Edits to a minibinder against a DUF2914 domain-containing protein

The target is a DUF2914 domain-containing protein from Nitrospinota bacterium.

Target sequence: MPPLLLSALLFCFLLAPNGRSAIAATAQVPSYTAVLADGPARKTPVMEFDCHQDVYVFFTWYGLSGLHQITALWYNPGEKQESQIDLKFIAAEGKTENWVALKLLDLKREKNPVLPSLASSKFIGKWETRIYLDGNFLEKKNFEVRCD

Starting binder sequence: MVTFEVEVRRYDGDGATLIFRFEDDNGNEIVVAFPYDYLRNNDPDELAEFLKLMTDDHSEYLEEMLEAILEFKAEL

Predicted starting complex, target first:
Amino acid sequence: MPPLLLSALLFCFLLAPNGRSAIAATAQVPSYTAVLADGPARKTPVMEFDCHQDVYVFFTWYGLSGLHQITALWYNPGEKQESQIDLKFIAAEGKTENWVALKLLDLKREKNPVLPSLASSKFIGKWETRIYLDGNFLEKKNFEVRCD
Amino acid sequence: MVTFEVEVRRYDGDGATLIFRFEDDNGNEIVVAFPYDYLRNNDPDELAEFLKLMTDDHSEYLEEMLEAILEFKAEL
């Protein structure tokens, strides 16, 4: 099988046709916003979530074009990584909006199908998500998960 | 085991985005997003090579993704 990953790397370099501009592969941080939210239709910041909700990070990217990848790493209150979410997307010039979401109920079912309650103390408390674009760290965000 | 889902996401402003989502048993997820305008302007044969690249570990779903793209384009 020819390595399709090599083609992606060549494609990225072909999008920068001036060869010396490969120095610009030293990343500049794009202009963006990132907001924790309780749904894709709601962009108002939310810092506390019920244990039955999904945790969204909603992004707006300005001035990106071409293929990019968001990586979100999700750490539980015990500082253990529970999930990695990669979003590969094609950015439109000007403005691109997208989101990633941690699905707390799906984590529970995947890890303990016999005990379906998320009232487990493992998931209750302060979480951290770490956000990367194309492998470059952008920021981390903290949020609280509670069961009422 | 990997689960595969096809989803349409709508954002403020223009258009729908076709989403392919792959989730493993550990809660890790790969999401691949194609805006309608990108898919409308690109030949499915050229997209097949691009899809293999973007979904490197999930090429077994290539035909299903191509069918989803064709169906998505036909709806608009």
């Amino acid at each position: 099988m020819p390595p399709l990953l090599l083609s992606a790397l060549l494609f990225c370099f072909l999008l920068a046709p001036n060869g010396r501009s490969a120095i610009a592969a030293t990343a500049q941080v794009p202009s963006y916003t990132a907001v924790l939210a309780d749904g894709p239709a709601r962009k108002t910041p939310v810092m506390e979530f019920d244990c039955h909700q999904d945790v969204y990070v909603f992004f707006t990217w300005y001035g990106l074009s071409g293929l990019h990848q968001i990586t979100a790493l999700w750490y539980n209150p015990g500082e253990k990584q529970e999930s990695q979410i990669d979003l590969k997307f094609i950015a439109a010039e000007g403005k691109t909006e997208n989101w990633v979401a941690l699905k707390l109920l799906d984590l529970k079912r995947e890890k303990n199908p016999v005990l379906p309650s998320l009232a487990s103390s493992k998931f209750i408390g302060k979480w951290e998500t770490r956000i990367y674009l194309d492998g470059n760290f952008l920021e981390k965000k903290n949020f609280e998960v509670r069961c009422d | 085991m990997v689960t595969f889902e096809v989803e349409v996401r709508r954002y403020d402003g223009d258009g729908a985005t076709l989403i392919f989502r792959f989730e493993d048993d550990n809660g890790n997820e790969i999401v691949v997003a194609f805006p309608y305008d990108y898919l409308r302007n690109n030949d499915p044969d050229e997209l097949a090579e691009f899809l293999k690249l973007m979904t490197d570990d999930h090429s077994e779903y290539l035909e299903e993704m191509l069918e989803a793209i064709l169906e998505f384009k036909a709806e608009l």

All the structures and outcomes here come from a model's predictions, and none is measured in an experiment.

1. The binder's loop residue D12 has no lasting contact with the target, and P35, in its third strand, grazes target I90. How does D12K/P35W compare with the starting design? Result: Predicted affinity falls sharply, and the start remains the running best. The variant cannot be placed reliably on the target. Tryptophan may be too bulky beside target I90, but the charge reversal at binder position 12 could also be responsible.

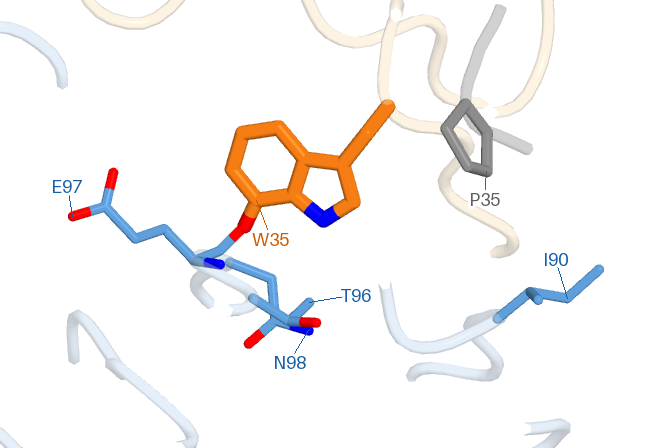
P35W is shown near target I90, T96, E97 and N98, with the old side chain gray, the new one orange and target residues blue. Throughout, dashed lines are the polar contacts of just the one model drawn; the discussion ignores those that don't recur across predictions.

2. Binder V31, in the third strand, pairs its backbone with target D86 and K88 and rests against L87, while binder D12 sits clear of the target. What does D12E/V31I do? Result: Predicted binding is improved, and this variant becomes the running best. Binder I31 keeps the same partners, and E12 also stays clear. Isoleucine suits a strand as valine does, and its extra carbon may fit more snugly against target L87, though neither edit is tested alone.

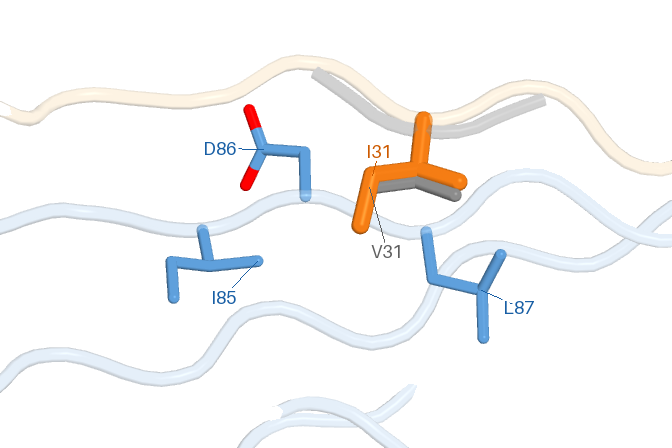
V31I is shown with target I85, D86 and L87.

3. In the binder's first strand, R9 lies against target W99 and hydrogen-bonds to its backbone. Binder D56, in a loop, has no persistent target partner. Is R9V/D56E expected to help or hurt? Result: It is expected to hurt and is dropped. Binder V9 only brushes target W99, E56 finds no partner, and binder A33 loses contact with target F89. Valine's short, nonpolar side chain cannot supply arginine's reach or hydrogen bond, which probably contributes.

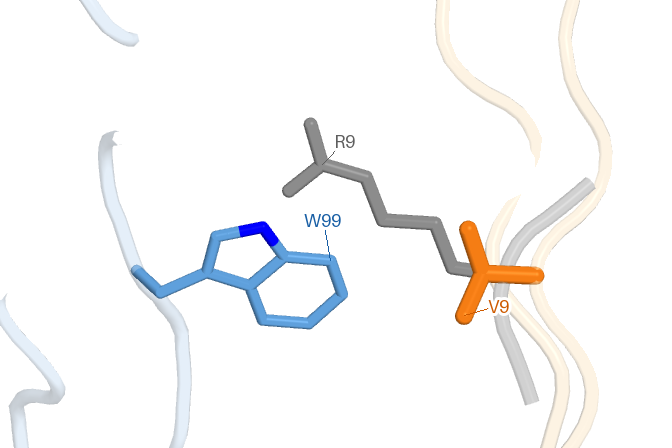
R9V is shown beside target W99, with the old binder laid onto the new pose.

4. Two third-strand binder residues, V32 and F34, lean on target K88 and I90 respectively. What follows from V32A/F34Q? Result: Predicted binding is greatly reduced, with no dependable arrangement of the complex, so the running best stands. Both edits remove hydrophobic surface, which may loosen the fit against the target or weaken the binder's own fold.

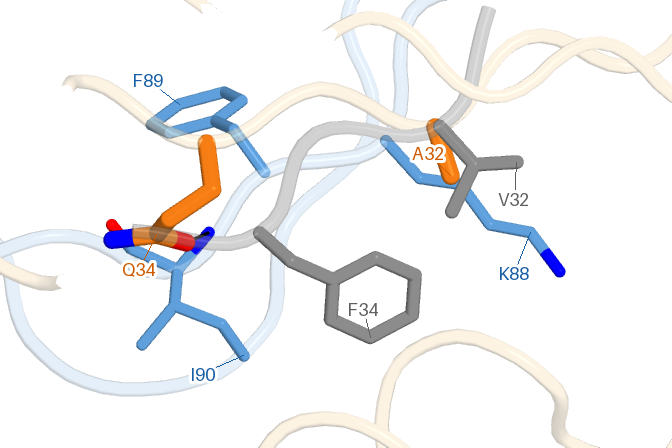
F34Q and V32A are shown with target K88, F89 and I90.

5. Binder N28, early in the third strand, hydrogen-bonds to the backbone of target Q84, as binder R9 does to that of W99. How does R9F/N28F fare? Result: The pair is computed to be strongly unfavorable and is discarded. The binder settles differently, with F9 against target W99, F28 against target Q84 and D86, and a new backbone bond from G27 to target Q84. Both side-chain hydrogen bonds are gone, and nonpolar contact apparently does not make up for them.

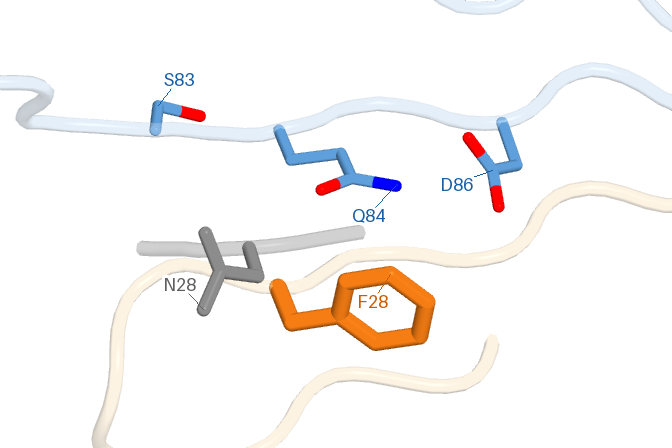
N28F is shown with target S83, Q84 and D86.

6. The binder's loop residue N26 skims target E82. Its M54, in the second helix, nestles against target L67 and K88 and bonds to K88 through its own backbone. What happens with N26K/M54K? Result: Predicted affinity falls steeply, and neither edit is kept. The binder moves, and its K26 only grazes target E82 and E110. Binder K54 keeps the backbone bond but loses the side-chain packing. Placing a positive charge beside a leucine and another lysine is a plausible cause.

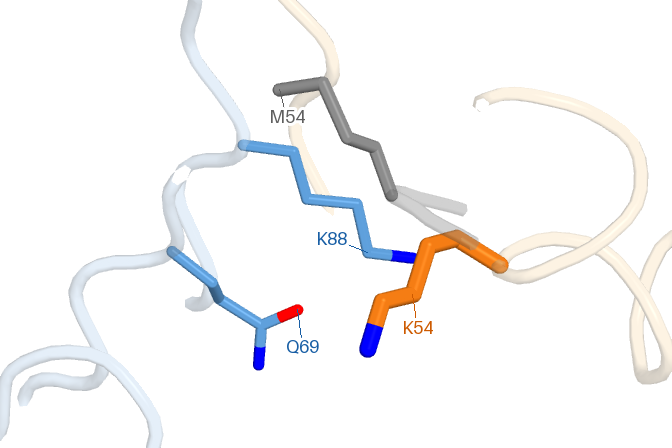
M54K is shown near target Q69 and K88, with the old binder laid onto the new pose.

7. Binder E29, in the third strand, pairs its backbone with target Q84 and D86 and lies against I85. Binder Y38, in the first helix, covers target I90. What is the effect of E29T/Y38L? Result: Predicted binding is reduced, leaving variant 2 as the running best. Both new residues keep those contacts, and binder M54 even gains target F89 and I90, so the contacts do not explain the decline. The missing negative charge or aromatic ring may matter.

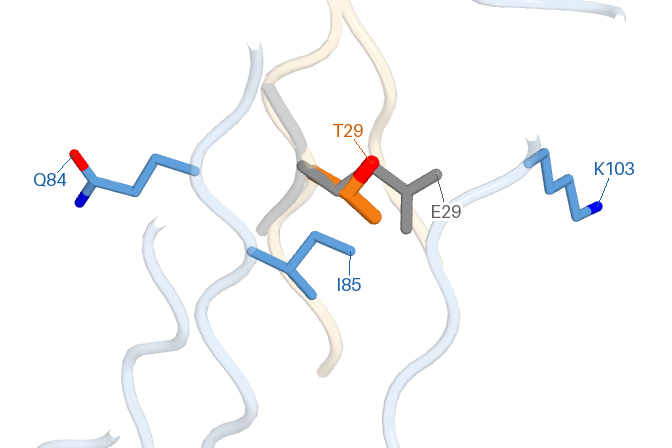
E29T is shown with target Q84, I85 and K103.

8. At the start of the third strand, binder G27 makes a backbone hydrogen bond to target S83, and binder Y38 still meets target I90. Which way does G27T/Y38F move the prediction? Result: Predicted affinity rises, and both edits join the running best. Binder T27 keeps the S83 bond, adds one to the backbone of target E82 and contacts target L107, while F38 stays on target I90. Threonine offers a hydroxyl and a methyl where glycine has no side chain, and phenylalanine suits a nonpolar partner, so either edit could contribute.

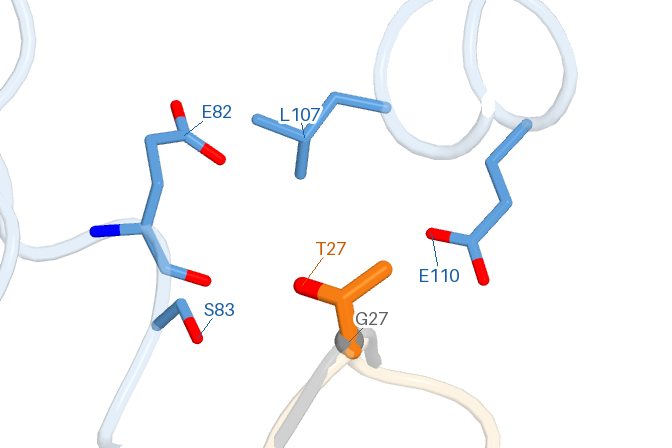
G27T is shown with target E82, S83, L107 and E110, with the old binder laid onto the new pose.

9. Binder L53, in the second helix, lightly touches target K88, and binder R9 retains its hold on target W99. Does R9Y/L53E help or hurt in the model? Result: It is expected to hurt and is set aside. Binder Y9 only skims target P40 and W99, without the hydrogen bond, and binder A33 loses target F89. Binder E53 forms no salt bridge with target K88, so its charge seems to offer nothing to offset these losses.

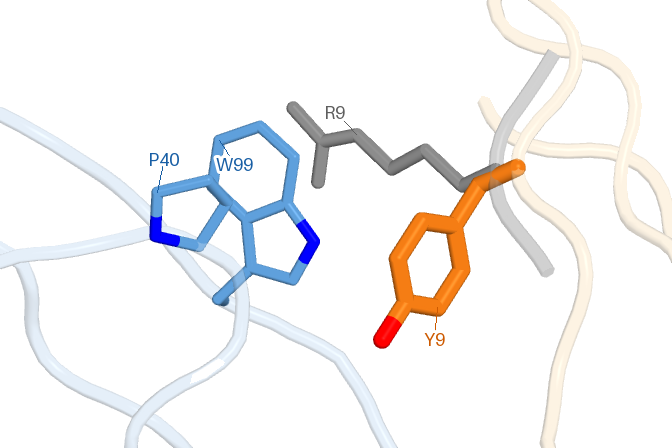
R9Y is shown with target P40 and W99.

10. In the running best, binder E29 forms a salt bridge with target K103 in addition to its strand contacts, and binder R9 engages target W99. What comes of R9D/E29D? Result: A large fall in predicted affinity rules the variant out, and no trustworthy binding position emerges. Aspartate at binder position 9 cannot donate arginine's hydrogen bond. At position 29 it keeps the charge, but it may be too short and generally suits strands poorly.

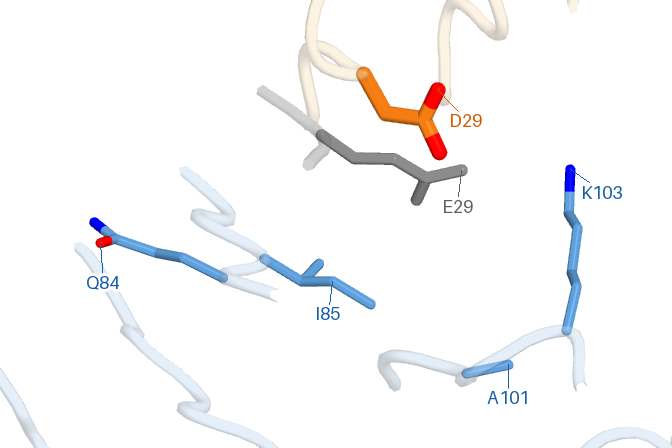
E29D is shown near target Q84, I85, A101 and K103, with the variant laid onto the earlier design's pose.

11. Binder E29 contacts target Q84, I85, D86 and K103, and binder F38 rests on target I90. How does E29Y/F38W compare? Result: Predicted binding is much reduced, so the edits are not retained. Binder Y29 preserves the strand contacts and hydrogen-bonds to target D106, but gives up the salt bridge, while W38 still meets target I90. The lost charge, the added bulk or both may outweigh the new bond.

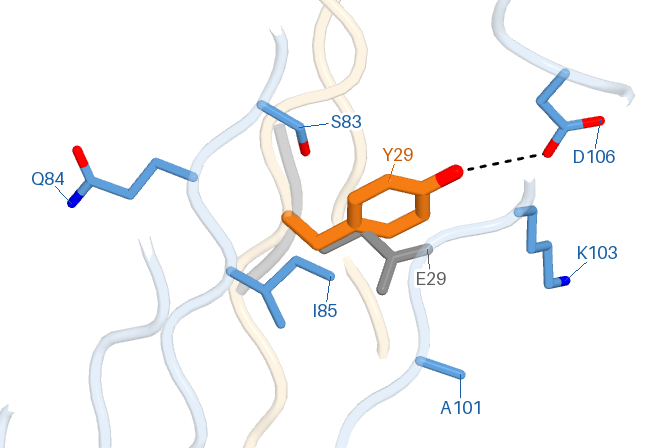
E29Y is shown with target Q84, I85, K103 and D106.

12. The same binder residues are edited, E29 with its bridge to target K103 and F38 on target I90. What does E29A/F38V give? Result: This pair is computed to be highly unfavorable, and variant 8 remains the running best. Binder A29 and V38 keep the strand and I90 contacts, but the salt bridge disappears. Binder P35 also loses target I90, although V32 gains target K88. Since larger and smaller replacements both fare poorly in prediction, charge at position 29 or a close size match at 38 may be important.

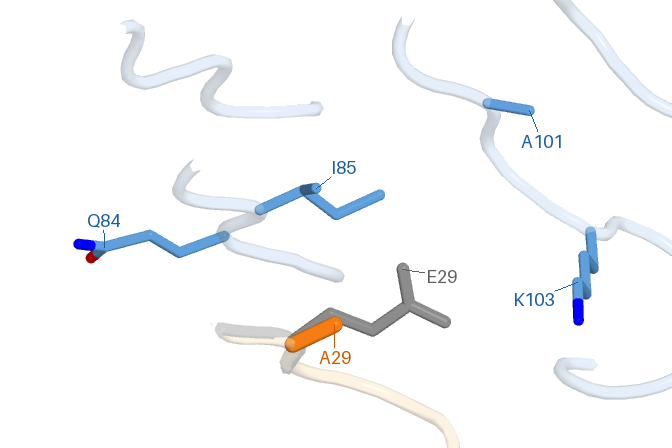
E29A is shown with target Q84, I85, A101 and K103.

13. Binder V32 now only brushes target K88, and binder F50, in the second helix, has no consistent target contact. What is predicted for V32I/F50T? Result: The edits are expected to help, and they are carried forward. Binder I32 still grazes target K88, T50 lightly touches target L67 and I90, and binder M54 gains target F89 and I90. Removing the ring may let the helix settle closer to this hydrophobic patch, though the two edits' effects cannot be separated.

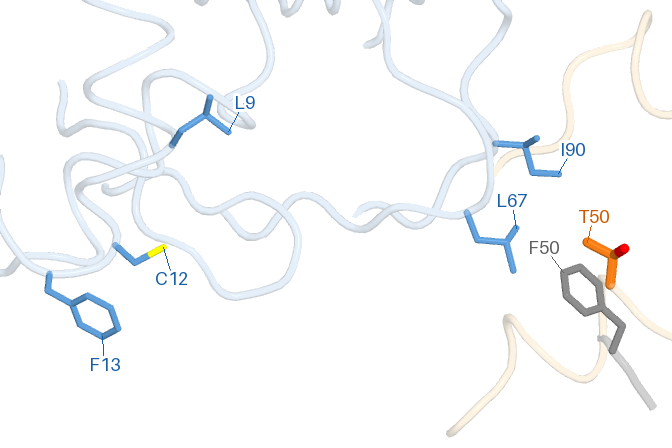
F50T is shown with target L9, C12, F13, L67 and I90.

14. The binder's loop residue D25 skims target E110. Binder E29 keeps its contacts with target Q84, I85 and D86, though the running best shows no bridge to K103. How does D25V/E29R perform? Result: Predicted affinity drops heavily, the model finds no convincing complex, and the variant is dropped. Binder R29 would put a positive charge near target K103, and valine may suit the binder's loop less well than aspartate.

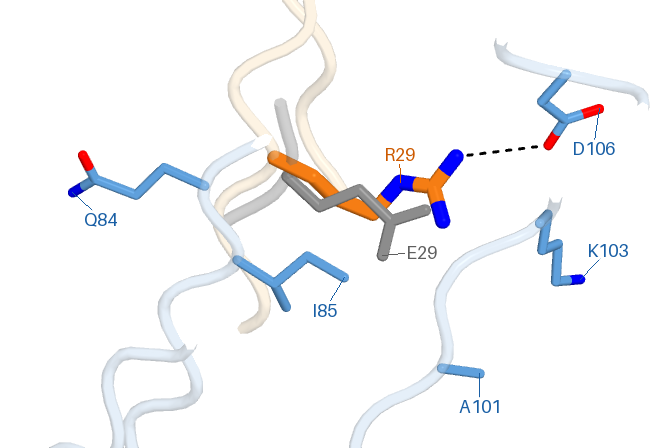
E29R is shown with target Q84, I85, K103 and D106.

15. Binder L53 now rests against target L67, and binder R9 still bonds to and lies along target W99. What does R9L/L53Y bring? Result: Predicted binding is severely reduced, and the running best stands. The binder's placement is too uncertain to read contacts from. Leucine's side chain cannot make arginine's hydrogen bond, and tyrosine may crowd target L67.

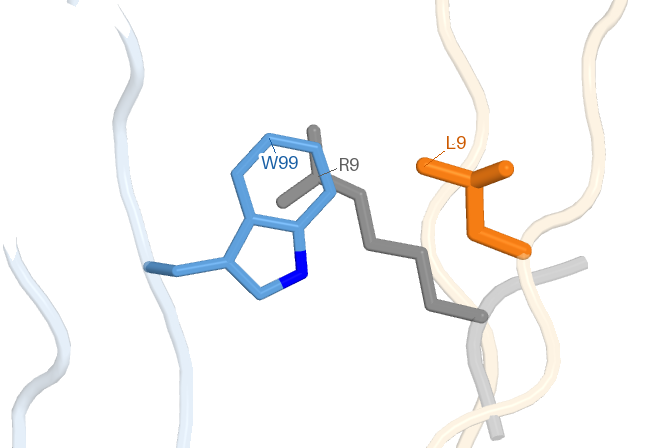
R9L is shown beside target W99.

16. Binder E23, in the second strand, sits close to the similarly negative target D106, and binder R9 holds target W99. What is the outcome of R9Y/E23K? Result: Predicted binding is essentially unchanged, so the running best is kept. Binder K23 forms a salt bridge with target D106, T27 regains its bond to target E82, and R21 no longer sits near the like charge of target K103. Binder Y9 lies against target W99 without the hydrogen bond, and A33 loses target F89. The better charge pairing may offset those losses.

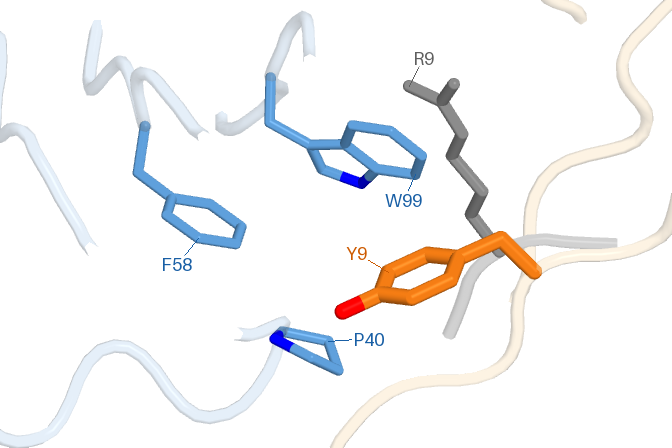
R9Y is shown with target P40, F58 and W99.

The overall best is variant 13, which carries D12E/G27T/V31I/V32I/Y38F/F50T. Its interface is modelled with confidence, and its predicted binding is greatly improved over the start.

Final binder sequence: MVTFEVEVRRYEGDGATLIFRFEDDNTNEIIIAFPYDFLRNNDPDELAETLKLMTDDHSEYLEEMLEAILEFKAEL

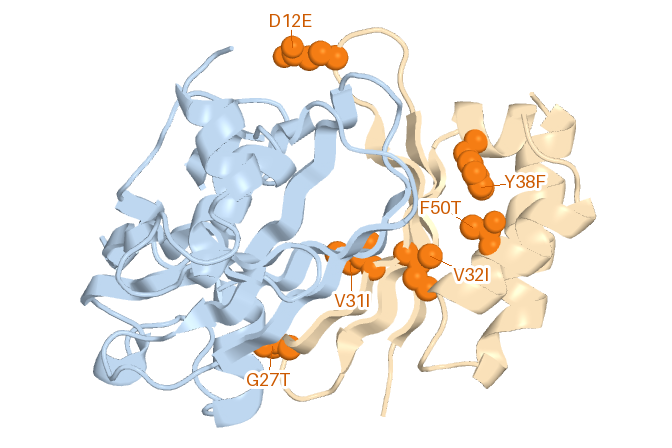
The whole final complex is shown with the target pale blue, the binder pale orange and the side chains that differ from the start as orange spheres.

The predictions favor a binder whose third strand pairs, through positions 29, 31 and 33, with the backbone of target Q84, D86 and K88. Along that strand they favor threonine at 27 near target L107, asparagine at 28 for target Q84, glutamate at 29 near target K103, and isoleucine at 31 against target L87. The hydrophobic patch of target L67, F89 and I90 is best served in the model by binder F34, P35, F38, L53 and M54, with isoleucine at 32 and a smaller residue at 50. Arginine at binder position 9 both covers target W99 and bonds to its backbone, and no variant replacing it improves predicted binding. Lysine at 23 can pair with target D106, but its benefit alone is untested.

The predictions argue against replacing binder R9 or E29, adding charge at 53 or 54, introducing bulkier rings at 35, 38 or 53, and trimming the hydrophobic side chains at 32, 34 or 38. Because every variant pairs two edits, each preference for a single position remains an inference.